A tyrosine sits on a helix of the target, an HD/PDEase domain-containing protein, among the side chains that meet the tail of a 64-residue minibinder. Every structure here, and every gain or loss, is an estimate from computation rather than a measurement.

Target sequence: MMEERILAAKQYVKTLFADRADGHDVEHTLRVYTNAMRIAQAEGPCDLEIVGLSALLHDADDDKLFQTENHANARKFLEEIGTPKNQIEQICRVINAVSFSKNRGKHPETLEGKIVQDADRLDAIGAVGIARTFSYGGHKGRPLTDTVQHFHDKLLLLKDEMNTETAKQMAESRHQFLITFLKELEKELD

Starting binder: MSLSEMNRLLRARYAEISARYDANGGKDTPEIEAAVAINQEEWDEYDEEKRRRRERGEDDDDFF

Modelled complex:
Amino acid sequence: MMEERILAAKQYVKTLFADRADGHDVEHTLRVYTNAMRIAQAEGPCDLEIVGLSALLHDADDDKLFQTENHANARKFLEEIGTPKNQIEQICRVINAVSFSKNRGKHPETLEGKIVQDADRLDAIGAVGIARTFSYGGHKGRPLTDTVQHFHDKLLLLKDEMNTETAKQMAESRHQFLITFLKELEKELD
Amino acid sequence: MSLSEMNRLLRARYAEISARYDANGGKDTPEIEAAVAINQEEWDEYDEEKRRRRERGEDDDDFF
């Protein structure tokens, strides 16, 4: 049943990041899942199980967190819950396209991949995106101006790089909040 | 060249290739395919350089 497989994936991700990462990675993943399912329901026919599992597993092999190859963590989990081999390949293809493409302005070729990429990009903008970006920059010891430059180099472009109309609509208010935030910040740094 | 400058240049090149693809009615040509392959090789080198800097303990300009 899809419900059981999604619940298993959520538990897997919670366990996976508890051992190696803080709870922020789990919360990001769960927000991406929520975004992806919302987009998928509005966009028309797609494989909801591929979307949901790909969203939950998209960071399972992130090279900033893990030293795996060929989606080993995601593959192992999917095999353990009895996922058909062809579905495993579809999910890994989606995850690969999302990870490879997200910083490059590229779009996945499948609708499921487009949905998951949009869902992930939405979490990089708006209020949560601002908080995440400065938290990460602070953790890396970066000057404030480097973090501000990242908004201009990438985050302010994401609204127009969304694949789906649903994600474009969801991105509008998040994008405007980024602009408002930067205008206030620029005044205070002046 | 910083990683941020490399990223910006590679994104611009992809955008130009994408525009050529769209102008061709969303159809590949041997020239578009060759440009995509070169762009992918350049992105692979960018990723490898990020990895090398990370291994050396240097800032890789990356975000989450």

That tyrosine is the target's Y136. The binder has two helices and a tail loop, whose F63 and F64 both lie against it. Binder helix 1 reaches the target's D153 and E161, and both helices touch the target loop around R104. Each round mutates the parent, meaning the best design so far. Mutations always refer to the binder.

## Round 1: D22E/F63P

D22, in helix 1, has no consistent partner, while F63 rests against the target's T133, Y136, T147 and H150. The variant is less likely to bind, by the model, and is dropped.

It yields no reliable pose to inspect. Proline removes the aromatic ring and restricts the backbone, which seems more disruptive than lengthening an acid, but the two mutations cannot be separated.

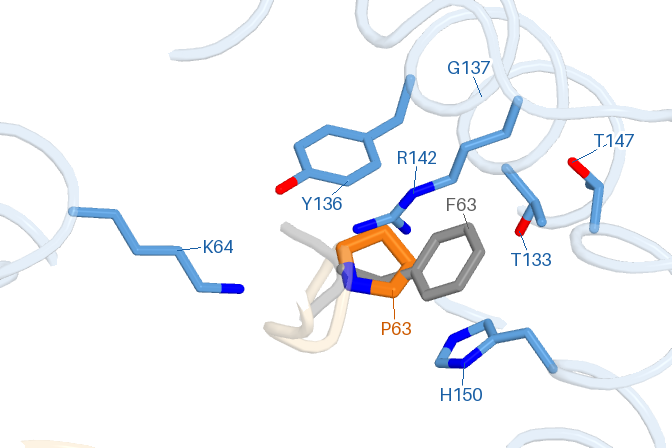
F63P near the target's T133, Y136, T147 and H150, with the old side chain gray, the new one orange and target residues blue. Here and below, any dashes link polar atoms that lie close in one sampled model; some don't hold up in repeat predictions, and the text doesn't count them.

## Round 2: V36Q

V36 sits in helix 2 and makes no lasting contact with the target. Predicted affinity decreases with glutamine, so the starting design remains the parent.

The model cannot place this variant with confidence, and with no valine contact to lose, the interface offers no explanation.

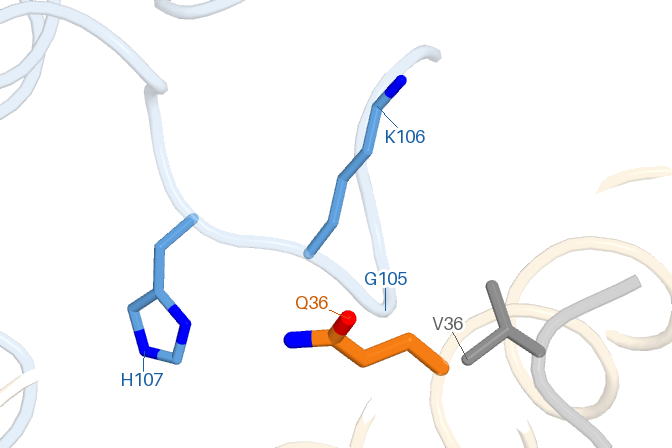
V36Q beside the target's G105, K106 and H107.

## Round 3: N7E/A15I

Both positions are in helix 1, where N7 grazes the target's N103 and A15 has no regular partner. The pair is expected to make a stronger binder and becomes the parent.

The pose shifts. I15 lies against the target's L157, D160 and E161, while E7 only brushes D153 and K154. Binder S4 and R8 now pack against target D153, and binder R11 trades its contacts with target N103 and R104 for F100. Isoleucine plausibly covers leucine and the carbon stems of the acids better than alanine can, though E7 may also contribute.

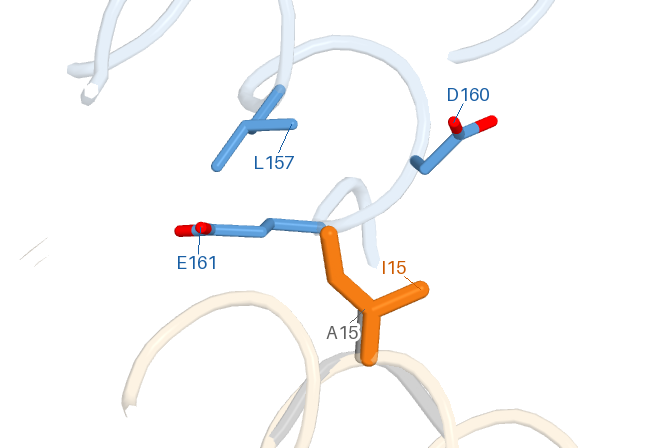
A15I with the target's L157, D160 and E161, the old binder superposed on the new pose.

## Round 4: D47W

D47, in helix 2, forms a salt bridge with the target's R104. Tryptophan here gives what is expected to be a weaker binder, and D47 stays.

W47 lies against target S101 and K102 but cannot replace the charge pairing. In the tail, D60 loses its salt bridge to target R142, while D62 gains one to target K64. The new packing apparently does not repay the loss of an acid beside R104.

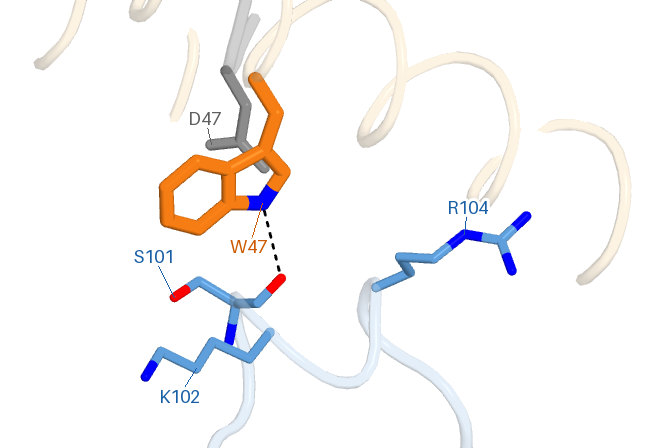
D47W among the target's S101, K102 and R104.

## Round 5: R8K/F63L

R8 of helix 1 packs and forms a salt bridge with the target's D153. F63 touches target T133, Y136, R142, T147 and H150, and its backbone hydrogen-bonds to target K64. Predicted affinity falls, and the parent is kept.

K8 still touches D153 but without the salt bridge. L63 contacts only target H150 and L155, and a new salt bridge from binder E7 to target K154 evidently does not compensate. Either the shorter reach of lysine or the loss of the flat ring could be responsible.

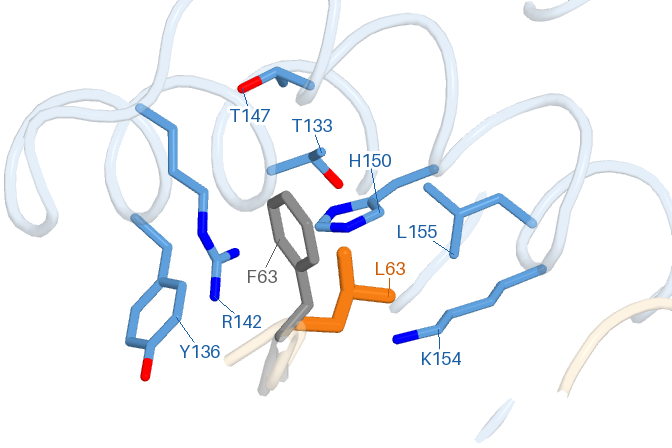
F63L with target residues including Y136, H150 and L155.

## Round 6: E7Q/K50R

E7 makes only glancing contact with the target's D153 and K154, and K50, in helix 2, has no stable partner. By the model, this variant is far less likely to bind, and it is set aside.

No dependable pose emerges. Removing an acid near target K154 might matter, but such faint contacts do not explain so large a drop.

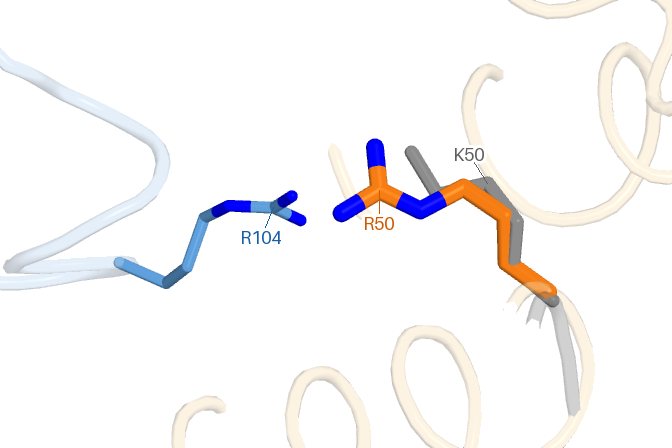
K50R near the target's R104, with the variant superposed on the parent's pose.

## Round 7: E5K/F63D

E5, in helix 1, just brushes the target's D153, while F63 occupies the patch around target Y136 and H150. The expected result is a weaker binder, so neither mutation is retained.

The binder's placement becomes uncertain. Aspartate is small and costly to strip of water, probably a poor substitute for a packed ring, although the charge reversal at position 5 could share the blame.

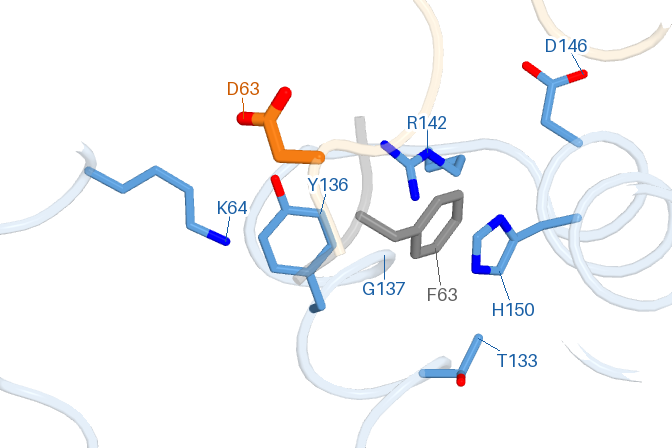
F63D with target residues including T133, Y136, R142 and H150.

## Round 8: S18D/Q40D

S18, in helix 1, hydrogen-bonds to the target's H107, and Q40, in helix 2, lies against target R104 and K106. Predicted affinity decreases sharply, leaving the parent unchanged.

There is no trustworthy pose. Acids might seem suited to this basic loop, but aspartate is shorter than glutamine and lacks serine's donor hydroxyl. Fit and hydrogen bonding may matter more than net charge at one or both positions.

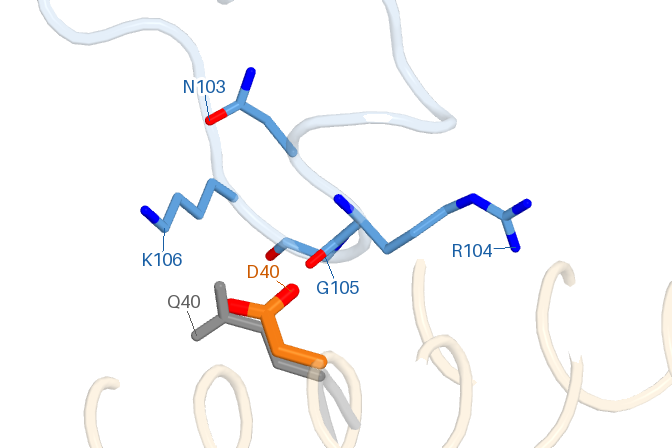
Q40D by the target loop from N103 to K106, with the variant superposed on the parent's pose.

## Round 9: D47S/F63H

D47 pairs with the target's R104, and F63 packs around target Y136 and H150. This combination is expected to be a much weaker binder and is discarded.

The model settles on no clear arrangement. Serine, like tryptophan earlier, removes the charge facing R104, while histidine offers a smaller, more polar ring than phenylalanine. Both are plausible causes.

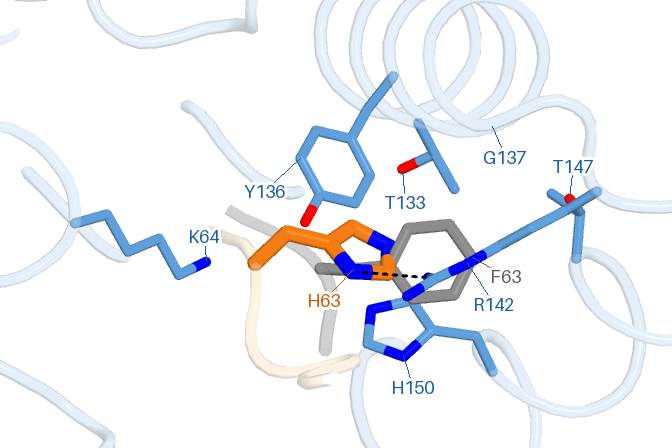
F63H with target residues including T133, Y136, T147 and H150.

## Round 10: F63W

Here F63 changes alone, from its place against the target's T133, Y136, R142, T147 and H150. Predicted affinity increases, and W63 is carried forward.

Tryptophan keeps those contacts and the backbone hydrogen bond to target K64, and extends to G137 and D146. Its neighbor D62 gains a salt bridge to target K64 and a hydrogen bond to Y136. The patch seems to reward a broad aromatic surface, consistent with the poorer showing of variants carrying proline, leucine, aspartate or histidine, though each of those had a second mutation.

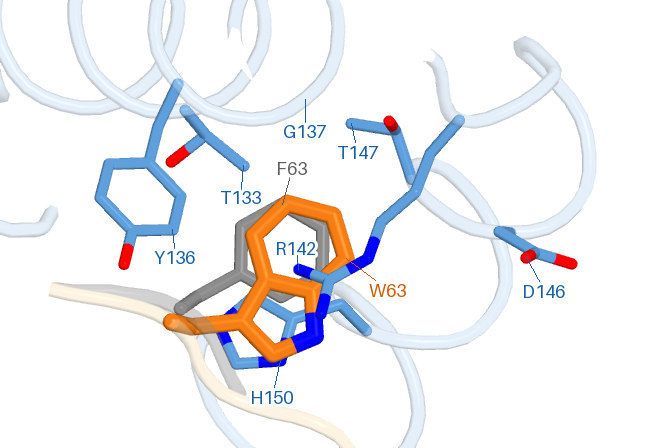
F63W with target residues including Y136, G137, D146 and H150.

## Round 11: D22L

In the current parent, D22 forms a salt bridge with the target's K168. With leucine, the design is far less likely to bind, by the model, so aspartate is kept.

L22 touches target N163 instead, and binder Y14 gains a hydrogen bond to target R121. Trading a charge pair for a greasy group on a polar surface is the likely cost. Keeping the charge may not suffice, since round 1 included glutamate here, but that was in another parent and alongside F63P.

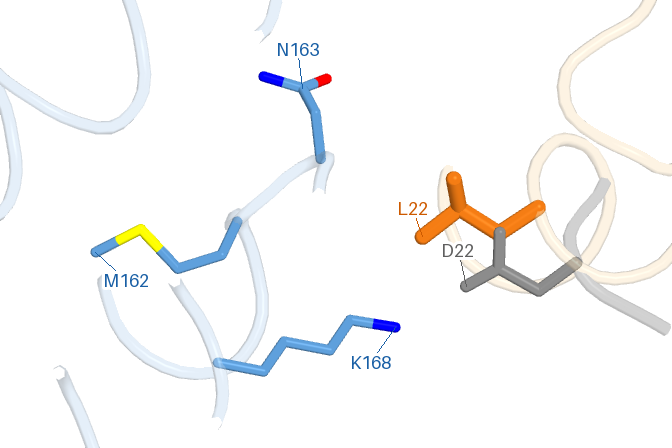
D22L near the target's M162, N163 and K168.

## Round 12: W43Q

W43, in helix 2, rests on the target's F100 and R104. The mutation brings a large decrease in predicted affinity and is not adopted.

No convincing pose remains. An indole ring can lie against both a phenyl ring and arginine's flat, charged end, and glutamine probably offers too little surface to do the same.

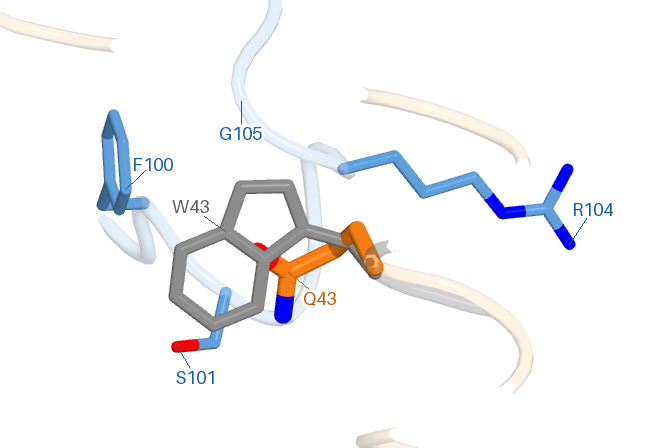
W43Q with the target's F100, S101, R104 and G105, the variant superposed on the parent's pose.

## Round 13: I15T/F64V

I15 covers the target's L157, D160 and E161, while F64, at the tail's tip, touches target A124, R132, T133 and Y136. A far weaker binder is expected, and the parent stands.

The model finds no secure placement. Both mutations shrink a nonpolar side chain, and threonine adds a hydroxyl, so lost packing at either site could account for the result.

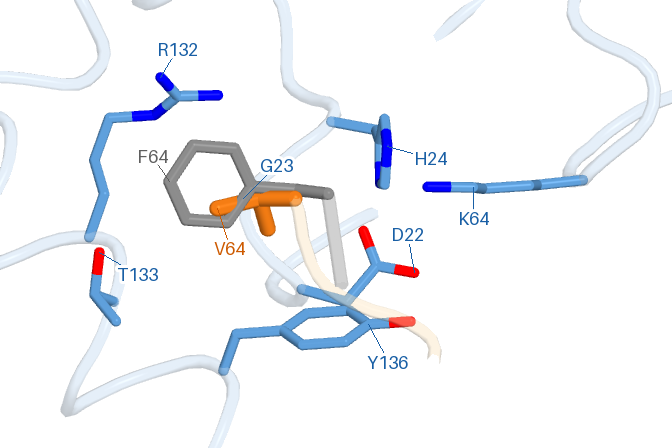
The binder's F64V with target residues including R132, T133 and Y136.

## Round 14: V36Q

This mutation returns in a parent that now carries E7, I15 and W63, and in which V36 lightly touches the target's K106. The variant is much more likely to bind, by the model, and becomes the parent.

Q36 lies against target G105 and hydrogen-bonds to H107. Binder Q40 gives up packing on target R104 and gains a hydrogen bond to the backbone of G105. The same mutation lowered predicted affinity in round 2, so context matters. Perhaps the intervening changes, including the pose shift of round 3, bring the loop within reach of glutamine's amide.

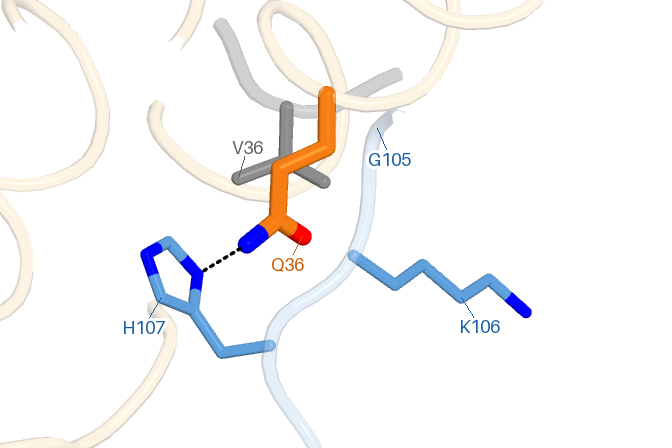
V36Q with the target's G105, K106 and H107.

## Round 15: N39L/F64V

N39, in helix 2, skims the target's R104 and G105, and F64 lies against target A124, R132, T133 and Y136. Predicted affinity rises, and both mutations are kept.

L39 packs against target G105, whose lack of a side chain allows a close approach. V64 retains only R132 and Y136. Binder Y14 moves from target H107 to K106, which Q36 now also touches, while W63 loses a hydrogen bond to target H150. Neither mutation can be credited alone. Still, valine is tolerated here, which casts suspicion on I15T in round 13, although the parents differ.

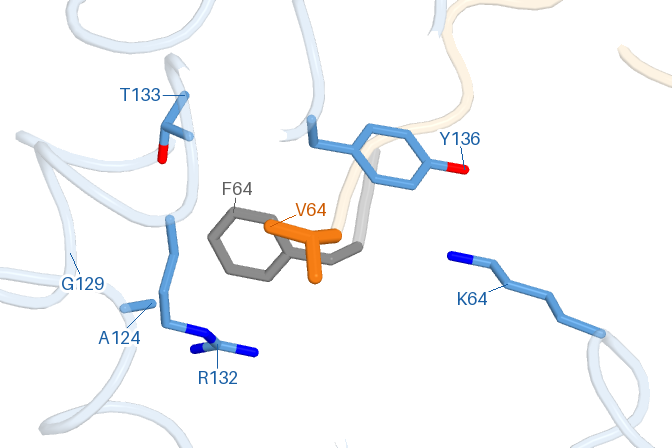
The binder's F64V with target residues including A124, R132, T133 and Y136.

## What the target wants

The best design overall carries N7E/A15I/V36Q/N39L/F63W/F64V. It has a confidently modelled interface and is expected to be a far stronger binder than the start.

Final binder: MSLSEMERLLRARYIEISARYDANGGKDTPEIEAAQAILQEEWDEYDEEKRRRRERGEDDDDWV

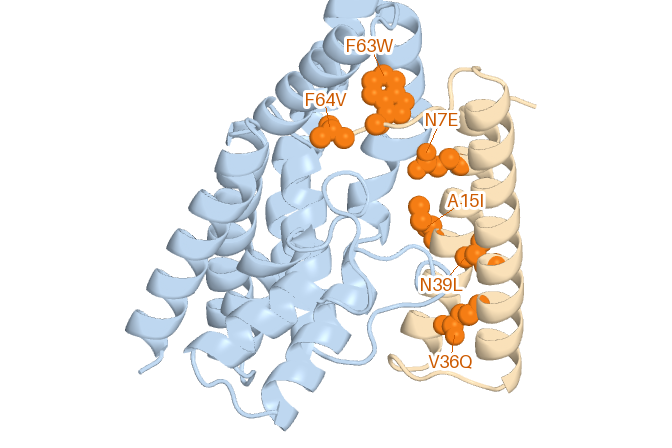
The final complex, with the target pale blue, the binder pale orange and the side chains that differ from the start as orange spheres.

In the tail, the predictions favor a large aromatic at binder position 63, against the target's T133, G137, T147 and H150. It is flanked by acids, with D59 pairing with target R142 and D62 with target K64. Position 64, beside target Y136, appears able to accept a smaller nonpolar group.

In helix 2, they favor tryptophan at 43 and an acid at 47, both facing target R104. Glutamines at 36 and 40 and leucine at 39 follow the target loop around G105, though the benefit of Q36 depends on the rest of the design.

In helix 1, the favored design has isoleucine at 15 against target D160 and E161, R11 paired with E161, R8 against D153 and E7 beside K154. Aspartate is preferred to leucine at 22, although its salt bridge is not seen in the final model.

The predictions argue against shrinking the rings at 43 or 63, removing the acid at 47, or adding aspartates at 18 and 40 together simply because the nearby target loop is basic.